Scientist: The surface this nanobody covers on shikimate kinase from Bacillaceae is mostly helical, with charged side chains scattered among nonpolar patches.

The target is MNDRIYLTGFMGSGKTTVGQALGKALGYQVIDTDQWIEEDQQKKIKEIFNEGGEKLFRSLETAALRELTQKKAVITTGGGIILKEENRQIMKGSGTVIFLDCAIEEVIRRTSNDDSRPLLKEKSKGDIQSMYEDRLPLYKEADIHLDTTGRSILEIVAELKSAMLK

The starting nanobody is QVQLVESGGGLVQAGGSLRLSCAASGSTLYFDVMGWYRQAPGKQREVVATSYSDDTTVYADSVKGRFTISRDNDKNTVDLQMNNLKPEDTADYYCRASADYGRDDFLLYWGQGTQVTVSS

In silico complex, binder last:
């Protein structure tokens, strides 16, 4: 089993919750890339975007991934981390990449009360689905794909452990 | 305000070619994703081709080898060269651009669409 286990997926796919449960089940620490960047920069992600935009943030994601190749951890990632090929290559070259997938109806339900994404709350189901479709080919580059729709955390963790042992 | 303006649609015979163009105006924002969608009458909208800011491109299986997406990040334009057109390519074609706005919140823009009709 690899020392780095990366969880990727669209918003609302349960990366944070699954990551914490998987880390506990494996005895791995859990590290979130967005939180890592915030602690390193002493700034919130929103402030980083306001100062240097997406280009700055993607470079900070890449730097974080390079540092994390030294850790034994479950690593939860932002939904856009797969948009940069170098990030995908670092993750695939240094650990197991897991795509957590979820039906768009569940994504909408899970994010409908999420004040941290005010622009998302203004978007139609069709808009959210199109964002998912844009990213799906890149998410599918992962080593393991798991649909989390309607499944308990315990079921998800058990299946992930089984998949990683093959 | 950001506006996406498509051009290049029209009527063409099967086997022919068209080049669609899309320009984003009113912003210096770099888009991480630009692409083309299409919707045929009575069908759901589908992705045709996607261009990412690092020059990665992805195509729907139905258009691979026939369509080529290209983008110019300096001009904020994305083009779709459509070759060997078939009647099944008949649809309204829509340009789209998006950017992350922190924590998976996002900006999303659609063009108004340009009609492509491929006659036999």
């Amino acid at each position: 089993m690899n020392d780095r286990i990366y969880l990727t997926g669209f918003m609302g796919s349960g990366k944070t919750t699954v990551g914490q449960a998987l880390g506990k089940a494996l005895g791995y620490q859990v590290i979130d890339t967005d939180q890592w960047i915030e602690e390193d920069q002493q700034k919130k992600i929103k402030e980083i975007f306001n100062e240097g935009g997406e280009k700055l943030f993607r470079s900070l994601e890449t730097a974080a991934l390079r540092e994390l190749t030294q850790k034994k951890a479950v690593i939860t990632t932002g939904g856009g981390i797969i948009l940069k090929e170098e990030n995908r290559q670092i993750m695939k070259g240094s650990g197991t990449v897991i795509f957590l997938d979820c039906a768009i109806e569940e994504v909408i339900r899970r994010t409908s009360n999420d004040d941290s994404r005010p622009l998302l709350k203004e978007k139609s189901k069709g808009d959210i689905q199109s964002m998912y479709e844009d990213r799906l080919p890149l998410y599918k580059e992962a080593d393991i794909h798991l649909d989390t729709t309607g499944r308990s955390i315990l079921e998800i963790v058990a299946e992930l452990k089984s998949a990683m042992l093959k | 305000q950001v506006q996406l303006v498509e051009s290049g649609g029209g009527l063409v015979q099967a086997g022919g070619s068209l080049r669609l163009s899309c320009a984003a105006s009113g912003s210096t924002l770099y888009f991480d994703v630009m692409g083309w969608y299409r919707q045929a009458p009575g069908k759901q909208r589908e992705v045709v081709a996607t261009s990412y800011s690092d020059d990665t491109t992805v195509y729907a299986d139905s258009v691979k080898g026939r369509f080529t997406i290209s983008r110019d990040n300096d001009k904020n334009t994305v083009d779709l060269q459509m070759n060997n057109l078939k009647p099944e390519d008949t649809a309204d074609y829509y340009c789209r651009a998006s950017a992350d706005y922190g924590r998976d919140d996002f900006l999303l823009y659609w063009g108004q669409g340009t009609q492509v009709t491929v006659s036999s």

Colleague: Structures and binding outcomes here all come from computation, not experiment. Numbering is sequential along each chain, with no antibody scheme. Substitutions are always in the binder, and each variant is compared with the reference, the best design so far.

Scientist: What does p.Ser98Asn do? That CDR3 serine rests against target Met131.

Colleague: It ranks about the same, so the reference stays. Asparagine keeps that contact and adds a hydrogen bond to target Asp134, with no evident benefit.

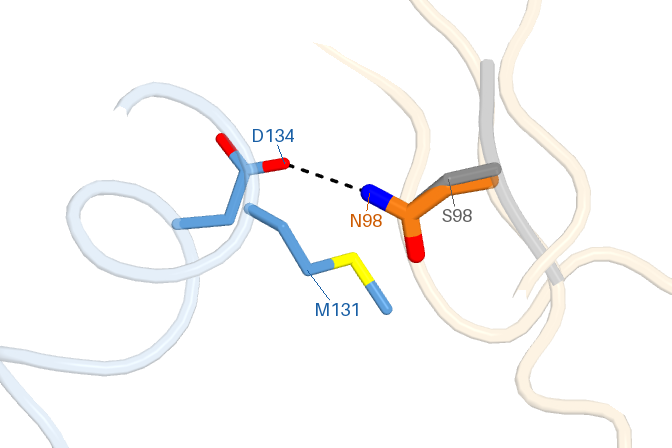
The p.Ser98Asn site with target Met131 and Asp134; in close-ups, old side chains are gray, new ones orange and target residues blue. Each close-up shows one of several predicted models, with close polar atoms joined by dashes; the discussion ignores those that don't recur across predictions.

Scientist: And p.Asp100Leu + p.Tyr101Thr in CDR3? The aspartate forms salt bridges with target Arg58 and Arg135, and the tyrosine lies against target Leu119.

Colleague: This variant is predicted to bind more tightly and becomes the reference. Leu100 trades the salt bridges for contact with target Met131, while Thr101 only grazes target Phe49 and Glu54. Binder Ser98 gains a hydrogen bond to target Arg135, and binder Asp105 pairs with target Lys123. The loop may settle differently, but neither substitution can be credited alone.

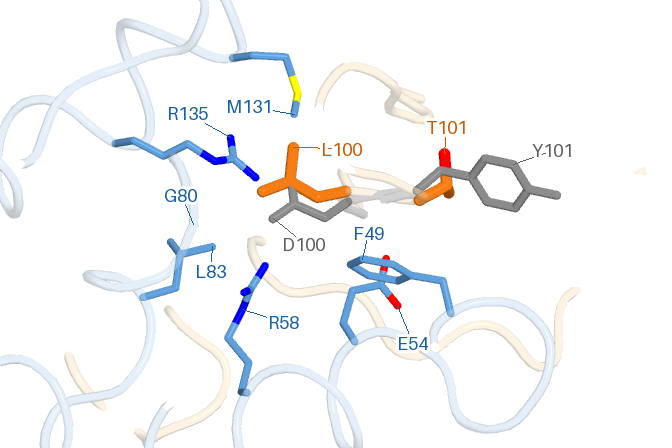
The p.Asp100Leu + p.Tyr101Thr sites with target Phe49, Glu54, Arg58, Met131 and Arg135.

Scientist: In CDR2, Tyr52 touches target Leu83, Asp134 and Leu138 and hydrogen-bonds to the Asp134 backbone. Binder Asp54 bonds to the backbone of target Glu85, despite their matching charges. How does p.Tyr52His + p.Asp54Ser fare?

Colleague: It ranks far worse. His52 keeps the backbone bond and the Leu138 contact but loses Leu83, while Ser54 bonds to the backbone of target Leu83 instead. The smaller, more polar ring may cover the leucines poorly, though either substitution could be responsible.

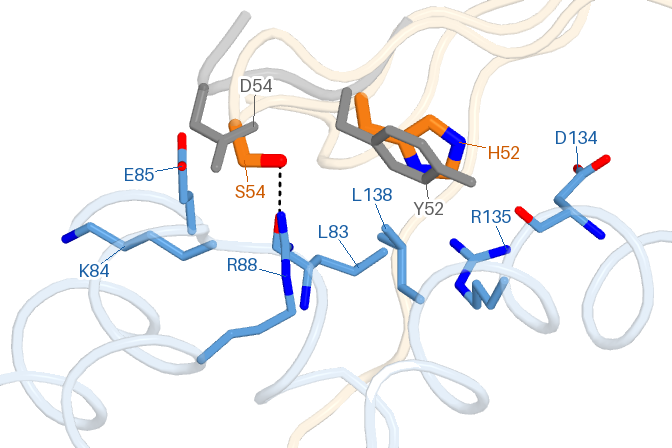
The p.Tyr52His + p.Asp54Ser sites with target Leu83, Glu85, Asp134 and Leu138.

Scientist: What about p.Phe31Asp? That CDR1 phenylalanine has no consistent contact with the target.

Colleague: The model finds this variant far less likely to bind. Asp31 merely brushes target Glu54 and Lys55, which doesn't explain the drop. Perhaps the ring supports the binder's own loop.

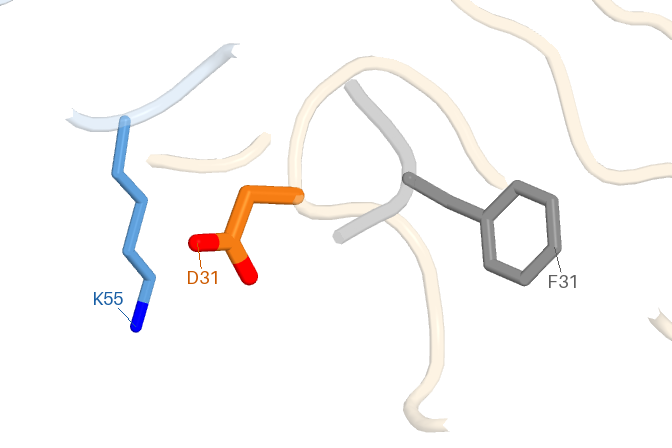
The p.Phe31Asp site with target Lys55.

Scientist: Nearby, binder Val33 sits against target Asp134. What happens with p.Val33Thr?

Colleague: Predicted binding is weaker. Threonine hardly reaches Asp134, and binder Leu100 and Phe106 lose contact with target Met131 and Ile128, respectively. Swapping a methyl for a hydroxyl may disturb the local fit in this reference.

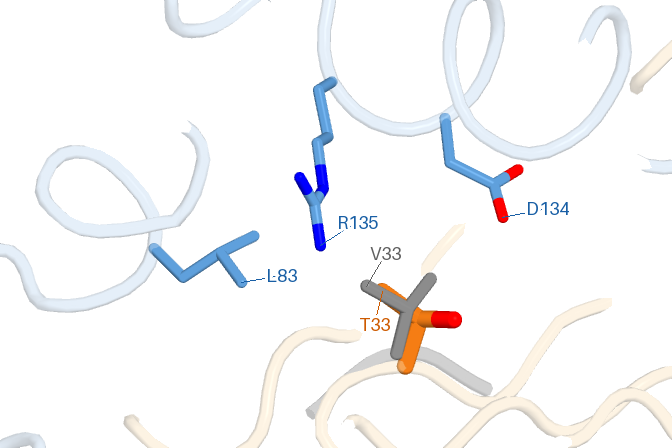
The p.Val33Thr site with target Leu83, Asp134 and Arg135.

Scientist: Consider p.Tyr30Gly + p.Phe106Tyr. The CDR1 tyrosine skims target Glu54 and Lys55. The CDR3 phenylalanine nestles among target Lys123, Asp127, Ile128 and Met131, with a backbone hydrogen bond to Lys123.

Colleague: That pair ranks worse. Gly30 just skims Glu54. Tyr106 touches target Met11 and Met131 but loses the other contacts, including the backbone bond. Its hydroxyl may fit poorly there, although glycine could also loosen CDR1.

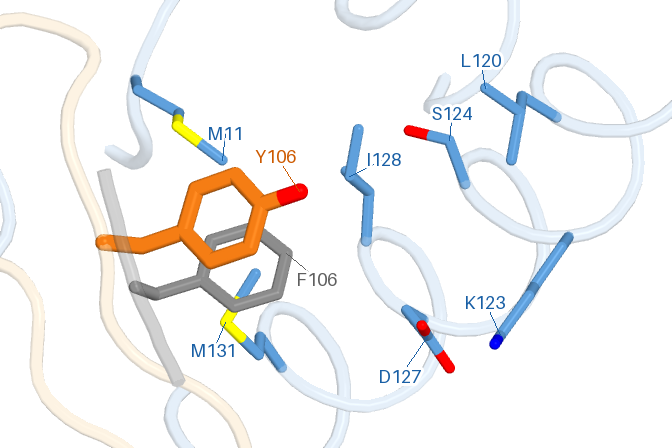
The p.Phe106Tyr site with target Met11, Lys123, Asp127, Ile128 and Met131.

Scientist: How about p.Leu100Thr + p.Asp104Tyr? The leucine contacts target Met131, and the CDR3 aspartate has a salt bridge to target Arg117.

Colleague: Predicted binding is essentially unchanged, so neither is kept. Thr100 meets target Phe49 and hydrogen-bonds to target Glu54, Arg58 and Arg135. Tyr104 lies against target Met11 and Arg117, without the salt bridge. Gains and losses may cancel.

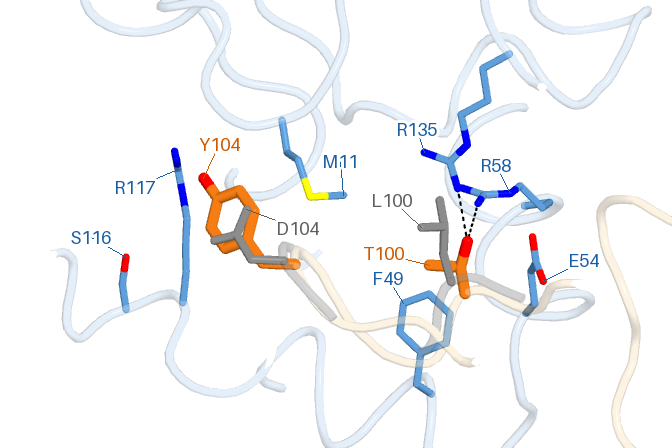
The p.Leu100Thr + p.Asp104Tyr sites with target Met11, Phe49, Glu54, Arg58, Arg117 and Arg135.

Scientist: And p.Leu100Pro, replacing that same leucine beside target Met131?

Colleague: It is less likely to bind, by the model. Proline touches target Glu54 instead, binder Ser98 loses target Met131 and Arg135, and binder Asp105 loses its salt bridge to target Lys123. Proline's rigid backbone probably distorts CDR3.

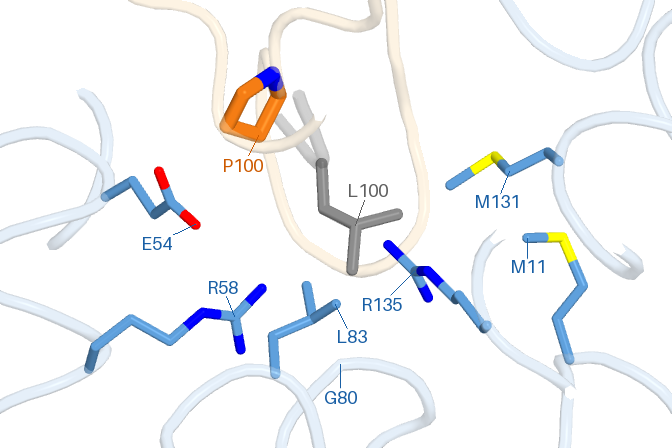
The p.Leu100Pro site with target Glu54, Arg58, Met131 and Arg135.

Scientist: What of p.Tyr52His + p.Gly102Leu? The tyrosine covers target Leu83, Asp134 and Leu138, while the CDR3 glycine lightly touches target Phe49.

Colleague: This one ranks far worse. The model cannot place the binder reliably, so there are no new contacts to interpret. Leucine might crowd the loop. Histidine at 52 appears in both pairs that fall this far, which is suggestive but doesn't isolate it.

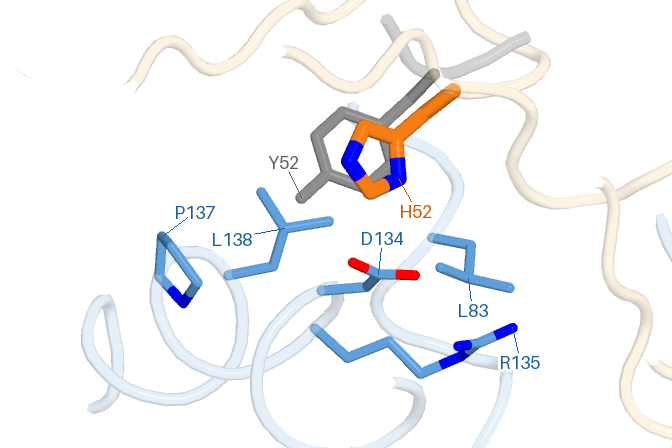
The p.Tyr52His site with target Leu83, Asp134, Pro137 and Leu138.

Scientist: The reference still has Leu100 against target Met131. What does p.Leu100Glu give?

Colleague: Tighter predicted binding, and a new reference. Glu100 forms salt bridges with target Arg58 and Arg135, touches target Phe49 and makes a backbone hydrogen bond to target Glu54. The arginines probably outweigh repulsion from Glu54. Since an acid does better than leucine here, the earlier gain may have come from Thr101.

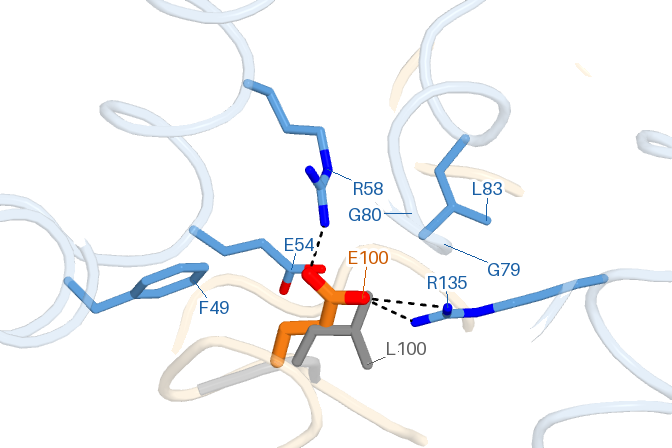
The p.Leu100Glu site with target Phe49, Glu54, Arg58 and Arg135.

Scientist: Binder Tyr30 now leans on target Lys55. How does p.Tyr30Asn compare?

Colleague: It ranks level with the reference and isn't kept. Asn30 makes no lasting contact, and binder Asp32 loses target Arg58 and Leu83. The tyrosine's contact apparently contributes little.

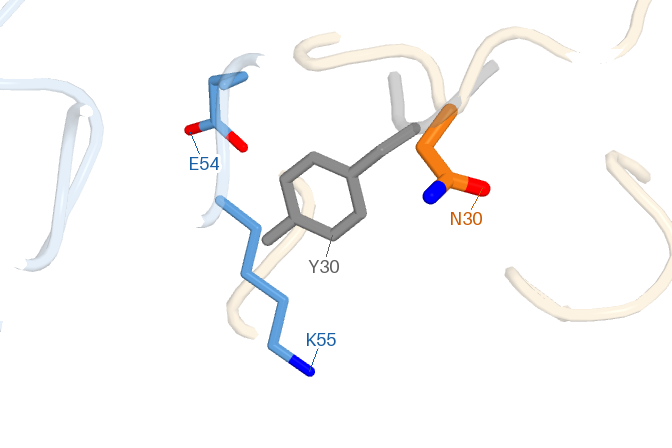
The p.Tyr30Asn site with target Glu54 and Lys55.

Scientist: And p.Phe106Leu? The ring touches target Met11, Lys123, Asp127, Ile128 and Met131.

Colleague: The variant is predicted to bind more weakly. Leucine keeps the backbone bond to Lys123, but its side chain reaches only Met131. It probably underfills a space that suits phenylalanine, a fit that the tyrosine variant also failed to reproduce.

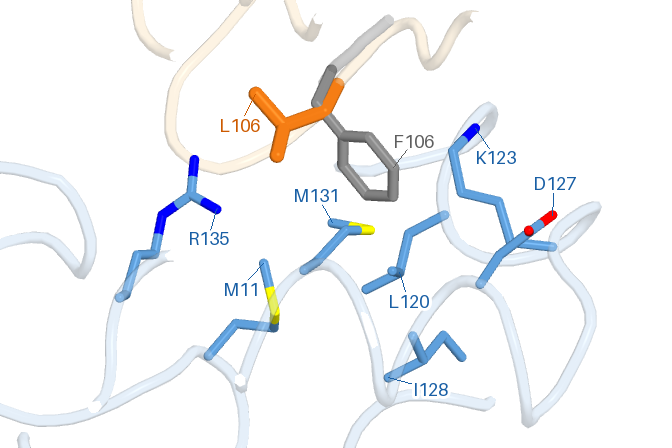
The p.Phe106Leu site with target Met11, Lys123, Asp127, Ile128 and Met131.

Scientist: What comes of p.Glu100Asp + p.Leu107Asp? The glutamate bridges target Arg58 and Arg135, while the CDR3 leucine has no persistent partner.

Colleague: The pair ranks better and becomes the reference. Asp100 keeps the glutamate's contacts, Asp107 forms a salt bridge with target Lys123, and binder Val33 gains target Leu83. The new charge pair is a plausible cause, though the shorter acid at 100 may also help.

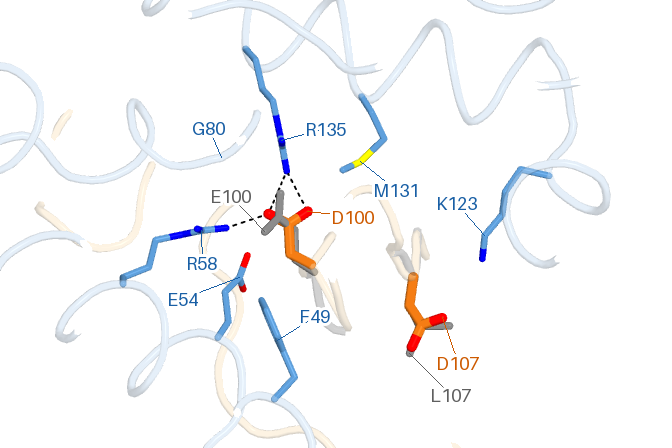
The p.Glu100Asp + p.Leu107Asp sites with target Phe49, Glu54, Arg58, Lys123 and Arg135.

Scientist: How does p.Phe31Asp behave in this reference, where the ring grazes target Glu54?

Colleague: By the model, it is less likely to bind. Asp31 finds no stable partner, binder Tyr30 loses target Lys55, and binder Asp32 loses its bonds to target Glu54 and Arg58. An indirect effect on CDR1 seems plausible.

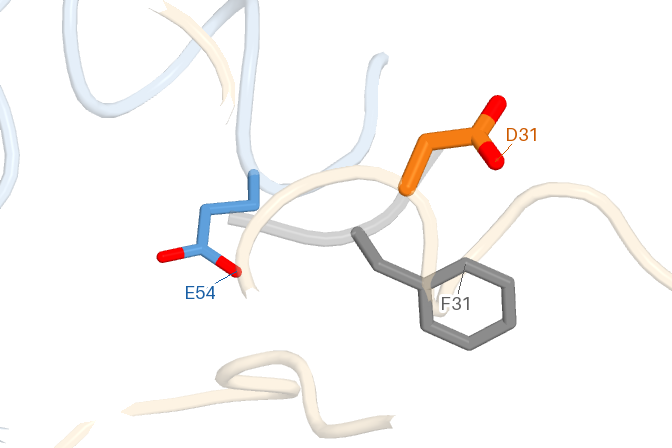
The p.Phe31Asp site with target Glu54.

Scientist: And p.Phe31Asp + p.Val33Thr? Besides the ring's light contact with target Glu54, the valine now touches target Leu83 and Asp134.

Colleague: Together they rank about the same as the reference, which stays. Asp31 reaches target Lys55, while Thr33 only brushes the valine's partners. In the binder's framework, Tyr37 and Trp110 gain hydrogen bonds to target Ser130 and Asp127, respectively. That may compensate, but it is unclear why substitutions that each hurt alone are tolerated together.

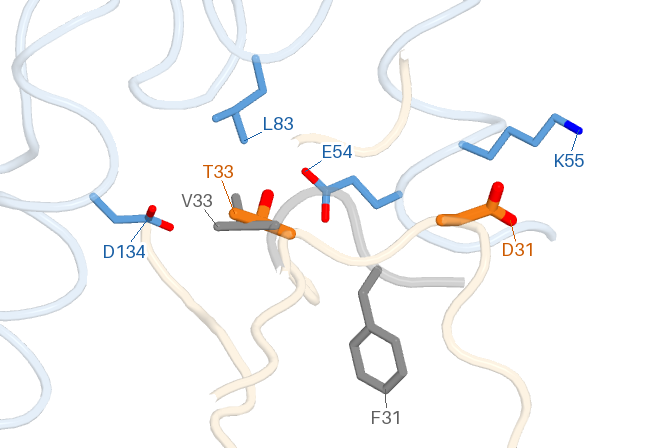
The p.Phe31Asp + p.Val33Thr sites with target Glu54, Lys55, Leu83 and Asp134.

Scientist: What about p.Tyr30Glu + p.Phe31Asp? The tyrosine rests on target Glu54 and Lys55, and the phenylalanine just reaches Glu54.

Colleague: Predicted binding shows no clear change, and the reference stands. Glu30 has no regular contact, but Asp31 again meets target Lys55 and binder Tyr37 bonds to target Ser130. The cost of Asp31 seems to depend on its neighbors.

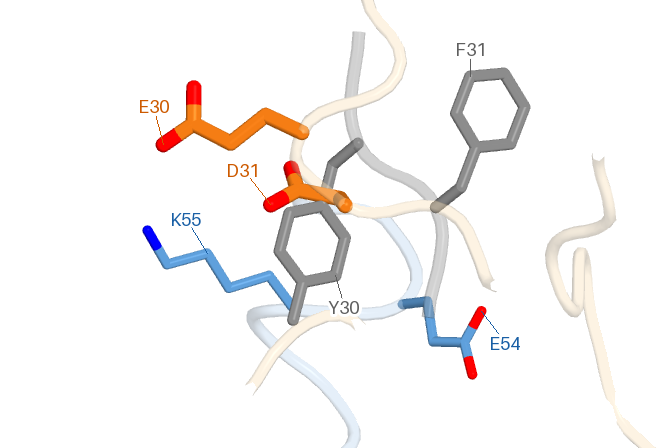
The p.Tyr30Glu + p.Phe31Asp sites with target Glu54 and Lys55.

Scientist: Which design is best overall?

Colleague: The reference carrying p.Tyr101Thr + p.Leu107Asp relative to the start, with position 100 back at aspartate. It ranks far better than the starting nanobody, and its modelled interface is confident.

Its sequence is QVQLVESGGGLVQAGGSLRLSCAASGSTLYFDVMGWYRQAPGKQREVVATSYSDDTTVYADSVKGRFTISRDNDKNTVDLQMNNLKPEDTADYYCRASADTGRDDFDLYWGQGTQVTVSS

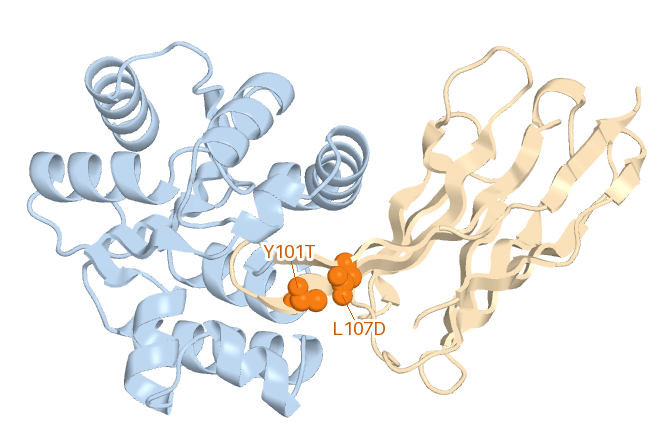
The whole final complex, with the target pale blue, the binder pale orange and side chains that differ from the start as orange spheres.

Scientist: So what does this target want from a binder?

Colleague: The predictions favor an acidic CDR3 with a well-fitted aromatic anchor. Binder position 100 does best with an acid facing target Arg58 and Arg135. Binder Asp104, Asp105 and Asp107 pair with target Arg117, Lys46 and Lys123, respectively, while binder Arg96 answers target Asp134 and binder Arg103 answers target Asp34 and Glu38. The best design also has a small threonine at 101, whose backbone bonds to target Lys46, though it is never tested alone.

For nonpolar contact, the model favors binder Phe106 among target Met11, Ile128 and Met131, binder Tyr52 over target Leu83 and Leu138, and binder Val33 beside Leu83. Binder positions 30 and 98 each tolerate asparagine. The predictions argue against proline at 100, leucine at 106, and a lone change to aspartate at 31 or threonine at 33. Histidine at 52 and tyrosine at 106 are also suspect, although each appears only alongside another substitution.